# Reading an antibody interface on a KTSC domain

The target is a small KTSC domain-containing protein from Sporomusaceae, and the binder is an antibody Fv.

Target: MDKTQNNLKRFSNISYNPTTYVLVITFEDGSSHRHPGISQTTHDALISAPSPEQYYQEQLEKIYPFQKVVK

Starting design: VH: QVQLQESGPGLVKPSETLSLTCTVSGGSLRRYFWSWIRQPPGKGLEWIGYIFNFEVTYYNPSLKSRVTISVDTAKNQFSLNLNSVTAADTAVYYCARLPELWNSDSDYGDEGPVWGQGTPVTVSS VL: DIVMTQSPLSLPVTPGEPASMSCRSSQSLLEDGVEIYVDWYLQKPGQSPQLLIYLNSNRASGVSDRFSGSGSGTNFTLKISRVEAEDVGVYYCMQNTGYQATFGPGTKVDIK

This is the structural model for those sequences.
């Protein structure tokens, strides 16, 4: 099956702790993904990408496991 | 099925460096918390540190100044160096793959945690 | 840092009877709002630890349904519905923040 990318979820916030290496992506629907173990290099690539949402979907979300967080 | 085996010297002199290696067979070191844990005689389990995804290492704050964990991807091994040992570092040392903390959908061929059998290390003159 | 405590530290049991033990964390949430979850291990005499329960309540593969876990916030419980002689050992709870893991001190289960 073709994997569609036409429904990219937009970020409302990106939070990165350079001491614990925890990346938290918060989406506009209020949900969050918590990714431990994200190197500084990976975080820098995300925030420098032409489309951080597309970079996340293609390079992080499917490759690095996460905890779903709902507030 | 994934198996872990510790190797290294069983006797280390005070002030020297303890070096242990964990060989992983039947699976990749990708993902998971690949961990070192120790148990002094008659005492509980103490987490030393872990490495995640070949890149990021984490250490117990009480040991951080003396500990290094590294990986050799070609040999499918991860290692522990503990500097400047004393008698208090005498313990059984385990390598382990700790359980996932993820609540996302994951599809891995060999799920769940695995521990090595443990290797006793004595620090003595 | 998260501190894990366990009670009782020693739990004498009779085969066939239920058993219950608890684990408590020093806080219920991480700085980023994630709840604390615990895993439970059994270390039988002379053996490596083995996982019983992960993420508070999920039994690991191959673990008897006599074992169940529950809890939330700062309080977590492991129950054995009917103790068997092979259940003897030390039970540890553990939490993993994703950057630091912490074991409790253990509950030693012995036959009376």
């Amino acid at each position: 099956m073709d994997k569609t990318q036409n429904n990219l979820k937009r970020f409302s916030n990106i939070s990165y702790n350079p001491t614990t290496y925890v990346l938290v992506i918060t989406f506009e629907d209020g949900s969050s993904h918590r990714h431990p173990g994200i190197s500084q290099t990976t975080h820098d690539a995300l925030i420098s990408a032409p489309s951080p949402e597309q970079y996340y979907q293609e390079q992080l979300e499917k490759i690095y496991p996460f905890q779903k967080v709902v507030k | 099925q994934v198996q872990l085996q510790e190797s290294g010297p069983g006797l280390v002199k005070p002030s020297e460096t303890l070096s242990l290696t964990c060989t992983v067979s039947g699976g990749s070191l990708r993902r998971y918390f690949w961990s070192w844990i120790r148990q002094p005689p008659g005492k509980g389990l103490e987490w030393i540190g872990y490495i995640f995804n070949f890149e990021v290492t984490y250490y117990n704050p009480s040991l951080k100044s003396r500990v290094t964990i590294s990986v050799d991807t070609a040999k499918n091994q991860f290692s522990l160096n503990l500097n400047s040992v004393t008698a208090a570092d005498t313990a059984v040392y385990y390598c382990a793959r700790l359980p996932e903390l993820w609540n996302s959908d994951s599809d891995y061929g060999d799920e769940g945690p695995v521990w090595g059998q443990g290797t006793p290390v004595t620090v003595s003159s | 840092d998260i501190v894990m405590t366990q009670s009782p530290l020693s739990l004498p049991v009779t085969p066939g009877e239920p058993a219950s033990m608890s684990c408590r964390s020093s806080q219920s949430l991480l700085e980023d709002g994630v709840e604390i979850y615990v895993d439970w291990y059994l270390q039988k005499p002379g053996q490596s630890p083995q996982l019983l329960i992960y993420l508070n309540s999920n039994r690991a593969s191959g673990v008897s349904d006599r074992f169940s876990g529950s809890g939330s916030g700062t309080n977590f419980t492991l129950k054995i519905s009917r103790v068997e002689a092979e259940d003897v050992g030390v039970y540890y709870c553990m939490q993993n923040t994703g950057y630091q893991a912490t074991f409790g001190p253990g509950t030693k289960v012995d036959i009376k």

The site spans a stretch from Thr19 to Val24, a strand and loop from Arg34 to Ser39, and a segment from Ile63 to Val69. Numbering is sequential along each chain. Binder residues carry a VH or VL label, and all others belong to the target.

Structures and changes in binding all come from computer prediction, with nothing measured at the bench. Each variant is made from, and compared with, the best design so far, called the baseline.

## Around Arg34 and the Pro65 loop

The first variant puts phenylalanine in place of VL Leu30, a CDR-L1 residue that grazes Arg34. It is predicted to diminish binding. The ring finds no steady contact and the antibody shifts, pulling VH Val56 off Tyr21. The leucine may matter more for shaping its loop than for touching the target.

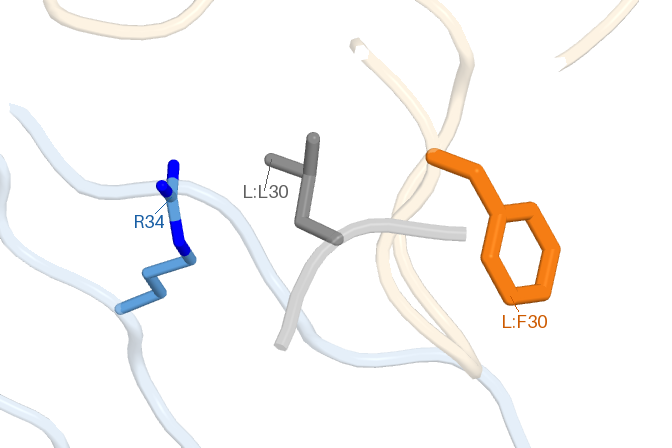
Phenylalanine replaces VL Leu30 near Arg34, with the old side chain gray, the new one orange and target residues blue. Dashes in these pictures mark polar contacts in a single prediction; some don't hold up in repeat predictions, and the text doesn't count them.

Next, isoleucine replaces VH Leu101, which packs on Gln67, and phenylalanine replaces VL Thr97, whose backbone hydrogen-bonds to Arg34. The pair underperforms in silico. That backbone bond survives, but VH Ile101 trades its packing for a backbone bond with Phe66, and VH Tyr58 loses its hydrogen bonds. Either substitution could be responsible.

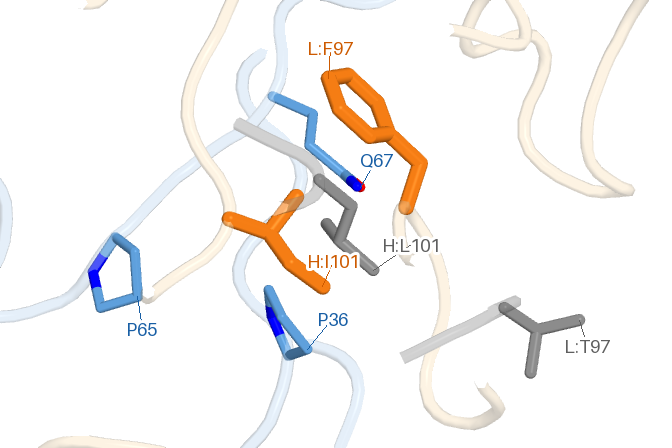
VH Ile101 and VL Phe97, with Pro36, Pro65 and Gln67.

Isoleucine goes in at both VH Ser104, which rests on Phe66, and VL Asp32, which forms a salt bridge with Arg34. The result is inferior by the score. Neither isoleucine holds a contact. Losing the charge pair is a plausible cause, though it is not tested alone.

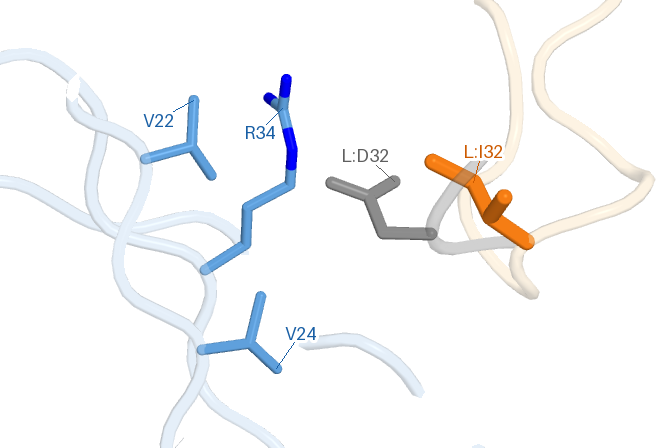
Isoleucine replaces VL Asp32 beside Val22, Val24 and Arg34.

Another variant has glutamine in place of VH Ser104, the Phe66 contact, and leucine in place of VL Gly98, which brushes Pro36 from CDR-L3. It underperforms in silico. The leucine reaches Arg34, but the glutamine has no steady partner and VL Val34 leaves Val69, so the new packing may not cover the losses.

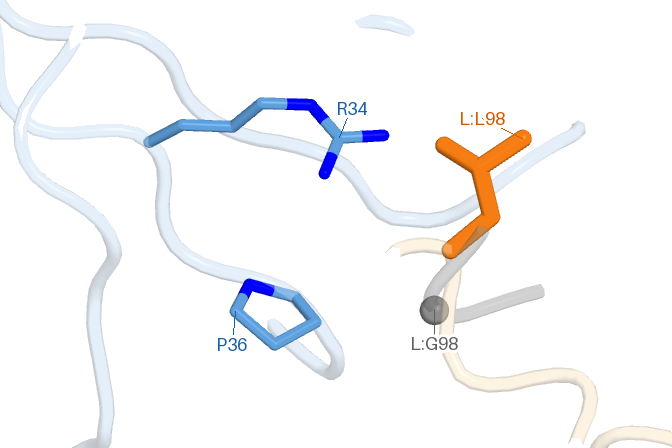
Leucine replaces VL Gly98 near Arg34 and Pro36.

Leucine takes the place of VH Pro99, which has no regular target contact. This is predicted to diminish binding. The leucine also stays off the target, while Gln67 passes from VH Leu101 to VH Trp102. Proline restricts the backbone and probably helps position CDR-H3.

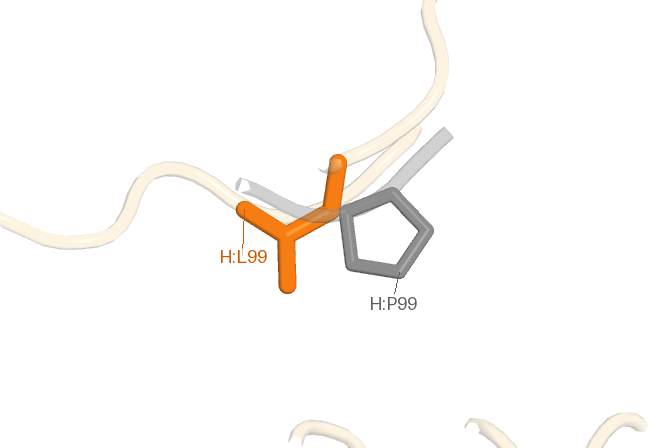
Leucine replaces VH Pro99, with no target residue close enough to draw.

Back at the edge of Arg34, glutamine stands in for VL Leu30. The variant is inferior by the score. It makes no lasting contact, and the pose moves much as it did with phenylalanine. Similar effects from aromatic and polar replacements suggest that leucine's particular shape supports the loop.

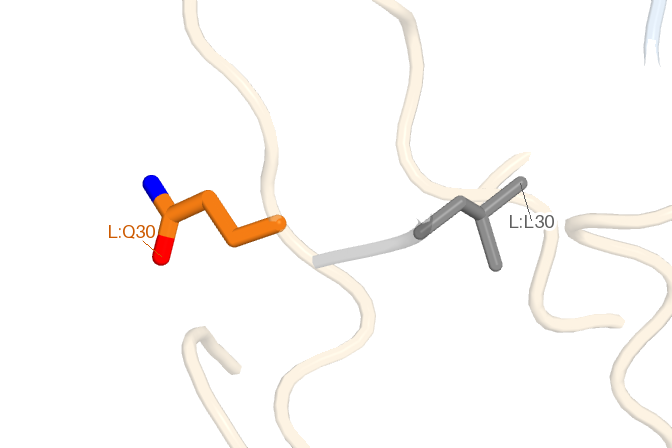
Glutamine replaces VL Leu30, with the old binder laid onto the new pose and no target residue near enough to draw.

Arginine in place of VL Gly98, the light contact with Pro36, is predicted to diminish binding sharply. No reliable pose emerges. A long, positive side chain may be hard to accommodate so close to Arg34.

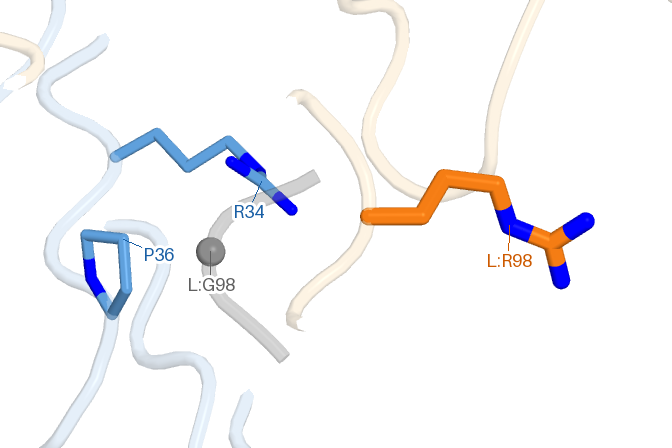
Arginine replaces VL Gly98 near Arg34 and Pro36, laid onto the earlier pose.

Serine at that same VL Gly98 is combined with isoleucine in place of VL Val34, which packs on Arg34 and Val69. Together they underperform badly in silico. The isoleucine keeps both partners and the serine skims Arg34 and Pro36, so the contacts do not explain the drop.

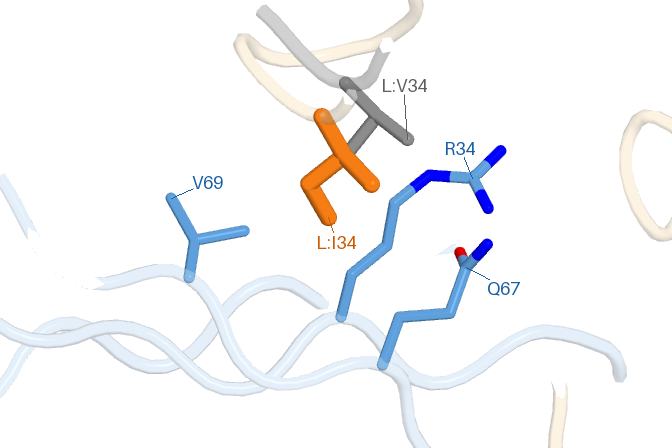
Isoleucine replaces VL Val34 among Arg34, Gln67 and Val69.

## The Tyr21 loop and the Gln67 strand

In CDR-H2, VH Tyr58 packs on Thr20 and Tyr21 and hydrogen-bonds to the backbones of Thr20 and Gly37. Arginine in its place is predicted to boost binding, and this variant becomes the baseline. The arginine keeps Tyr21 and bonds to the Thr19 backbone instead, while VL Val34 gains Gln67. A flexible side chain may let the antibody settle more comfortably against this loop.

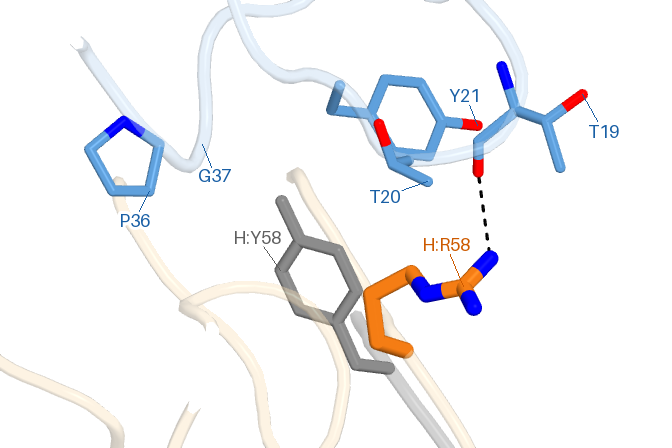
Arginine replaces VH Tyr58 beside Thr19, Thr20, Tyr21 and Gly37.

VL Val34 now touches Arg34, Gln67 and Val69. With leucine in its place, the design is far inferior by the score. The Val69 contact goes, as does VL Asp32's packing on Val24. This spot seems to suit valine's compact shape, and one extra carbon may be too much.

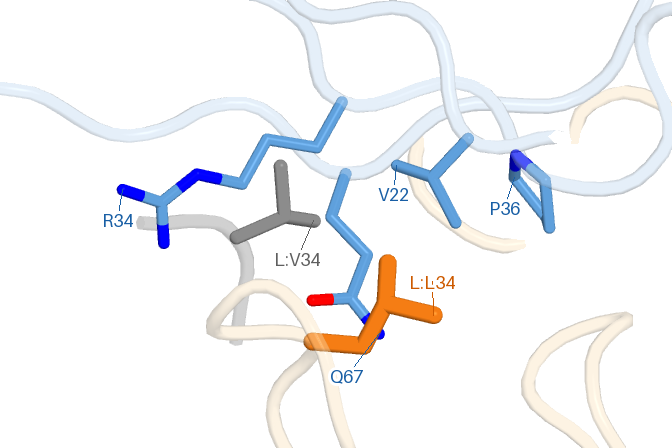
Leucine replaces VL Val34 near Arg34 and Gln67, with the old binder laid onto the new pose.

Phenylalanine then replaces VH Leu101, the Gln67 contact, while valine replaces VL Gly33, which grazes Val69. The combination is predicted to diminish binding greatly. The ring lands on Pro36, the valine only brushes Arg34, and VL Asp32 stops packing on Val24 and Arg34. Disturbance of CDR-L1 may be part of the cost.

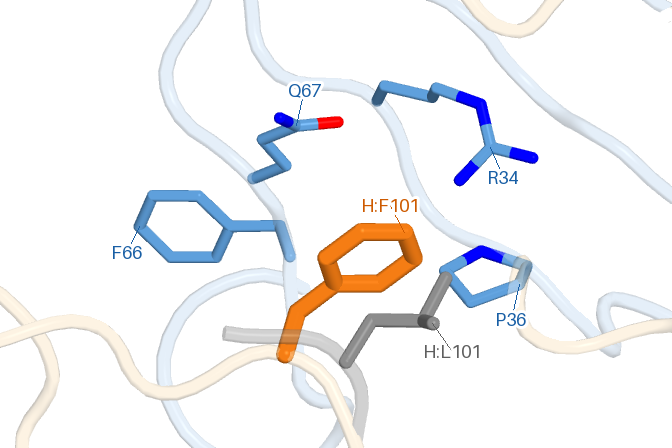
Phenylalanine replaces VH Leu101 among Arg34, Pro36, Phe66 and Gln67.

Lysine goes in for VH Ser104, by now just brushing Lys68, and tryptophan for VL Tyr99, which packs on Thr20. This variant underperforms severely in silico and yields no trustworthy pose. Repulsion from Lys68 and crowding by the larger ring are both possible.

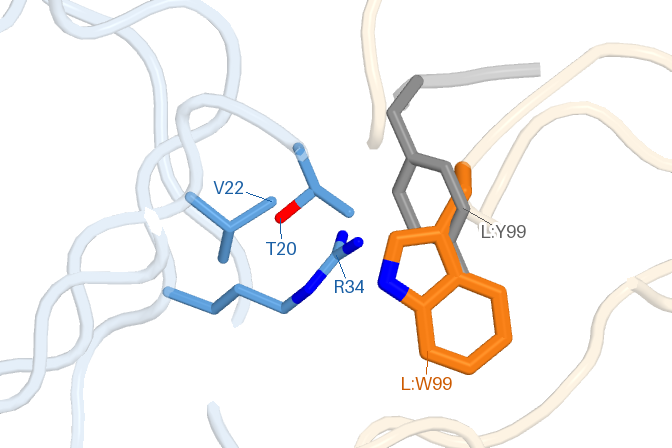
Tryptophan replaces VL Tyr99 near Thr20, Val22 and Arg34.

Valine in place of VL Gly33, at the fringe of Val69, now appears alone. It is much inferior by the score. The valine packs on Gln67 and Lys68, but the pose shifts and VH Arg58 swaps its Thr19 bond for one to Thr20. Glycine probably permits a turn that a branched residue strains.

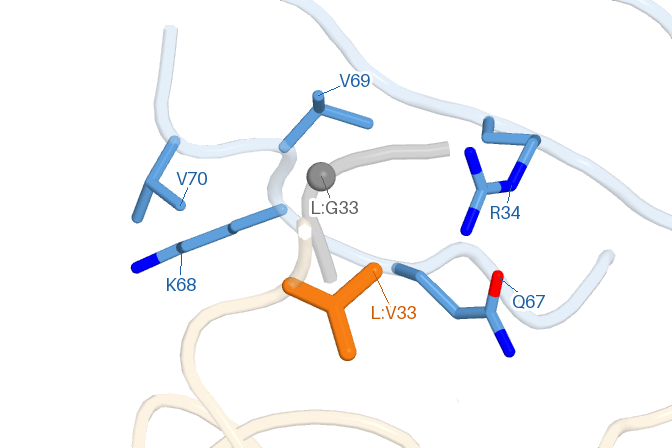
Valine replaces VL Gly33 near Gln67, Lys68 and Val69, with the old binder laid onto the new pose.

The next variant has tryptophan in place of VH Val56, which sits against Tyr21, Gly37 and Ser39, and glutamine in place of VL Val34, between Arg34, Gln67 and Val69. It is predicted to diminish binding steeply. The complex cannot be placed with confidence, perhaps because one or both sites need a small nonpolar residue.

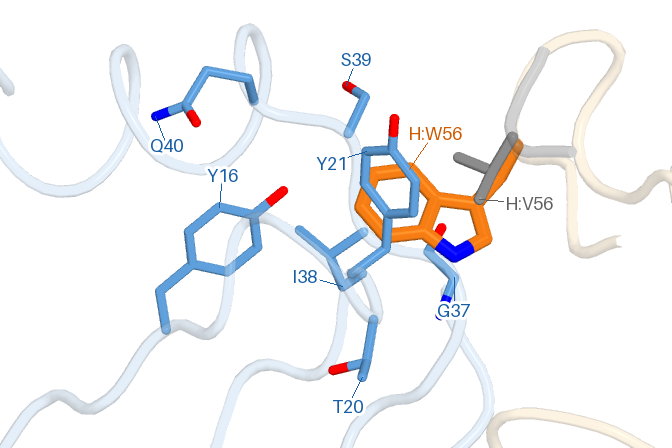
Tryptophan replaces VH Val56 near Tyr21, Gly37 and Ser39, laid onto the earlier pose.

Methionine replaces VH Arg58, the partner of Thr19 and Tyr21, and tyrosine replaces VH Trp102, which now only skims Gln67. The pair outperforms in silico and is carried forward as the baseline. Methionine keeps Tyr21 without the hydrogen bond, and tyrosine skims Gln67 as before. Flexible packing may be enough at VH position 58, but the gain cannot be assigned to either substitution.

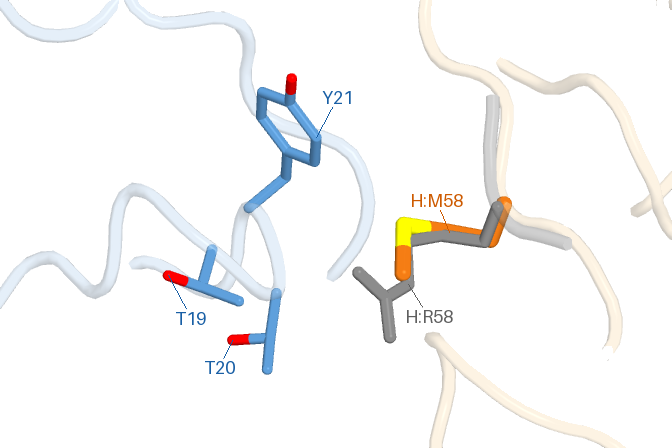
Methionine replaces VH Arg58 beside Thr19, Thr20 and Tyr21.

## Around Pro36 and Pro65

Tyrosine takes the place of VH Arg31, which grazes Pro65, and valine that of VH Glu100, which packs on it. Predicted binding is essentially unchanged, so the baseline stays. The tyrosine gains Ile63 and Tyr64 and the valine gains Pro36, but VH Phe52 leaves Pro36 and VH Asn53 loses its bond to Gly37. The exchanges appear to cancel.

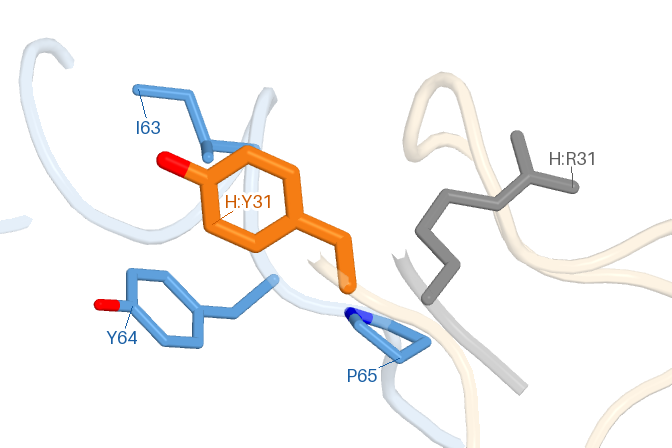
Tyrosine replaces VH Arg31 near Ile63, Tyr64 and Pro65.

The same tyrosine at VH Arg31 is paired with leucine in place of VH Pro99, still without a steady contact. This variant is inferior by the score. The tyrosine packs on Ile63, the leucine finds no partner, and CDR-H2 rearranges as before. Given its earlier effect alone, removing the proline is the likelier cause.

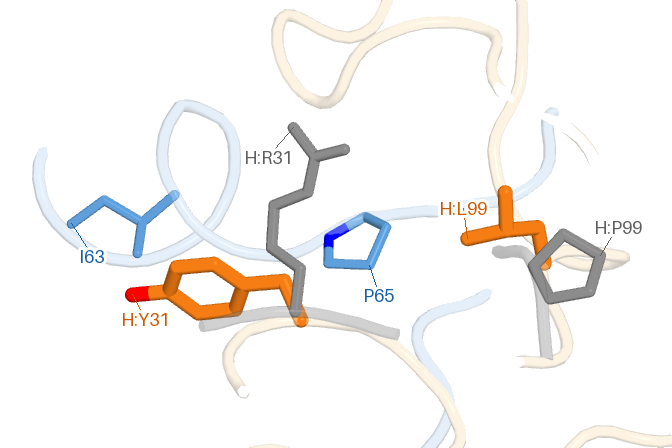
VH Tyr31 and VH Leu99, with Ile63 and Pro65.

Lysine replaces VH Phe33, which packs on Pro36, and phenylalanine replaces VH Leu101, on Gln67. The design underperforms heavily in silico. The lysine holds no contact, the new ring moves to Pro65, and VH Asn103 loses its bond to the Lys68 backbone. Either change could loosen the middle of the interface.

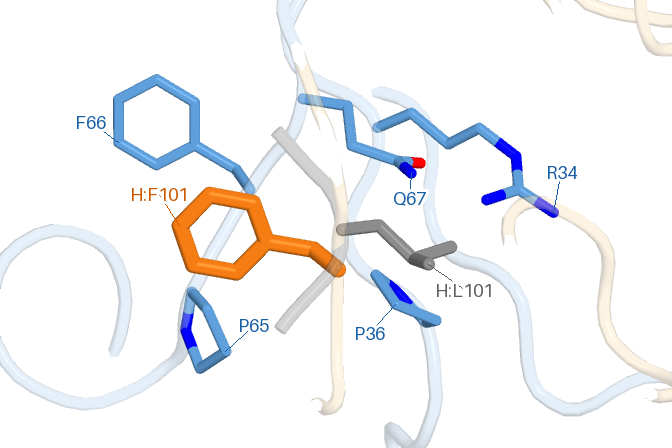
Phenylalanine replaces VH Leu101 near Pro36, Pro65 and Gln67.

## The whole interface

The best design carries methionine in place of VH Tyr58 and tyrosine in place of VH Trp102. It is far superior to the start by the score, although its predicted interface is only moderately confident.

Final design: VH: QVQLQESGPGLVKPSETLSLTCTVSGGSLRRYFWSWIRQPPGKGLEWIGYIFNFEVTMYNPSLKSRVTISVDTAKNQFSLNLNSVTAADTAVYYCARLPELYNSDSDYGDEGPVWGQGTPVTVSS VL: DIVMTQSPLSLPVTPGEPASMSCRSSQSLLEDGVEIYVDWYLQKPGQSPQLLIYLNSNRASGVSDRFSGSGSGTNFTLKISRVEAEDVGVYYCMQNTGYQATFGPGTKVDIK

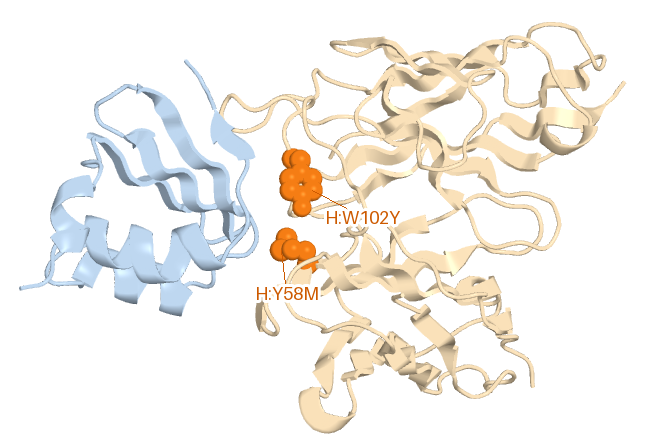
The final complex, with the target pale blue, the binder pale orange and the changed side chains as orange spheres.

The predictions favor a binder that covers Tyr21, Pro36 and Gly37 with mostly nonpolar side chains: aromatic VH Phe33 and VH Phe52, compact VH Val56, and flexible VH Met58, in the company of VH Tyr102. VH Asn53 and VH Asn103 supply hydrogen bonds to the backbones of Gly37 and Lys68, while VH Leu101 covers Gln67. Arg34 is met by an acid at VL Asp32, a small branched residue at VL Val34 and the backbone of VL Thr97.

They also favor keeping VL Leu30, VL Gly33, VL Gly98 and VH Pro99, which hardly touch the target but probably shape the loops. What they disfavor is added bulk at VL positions 33 and 34, positive charge at VL position 98, and new contacts that come at the cost of displacing the existing ones.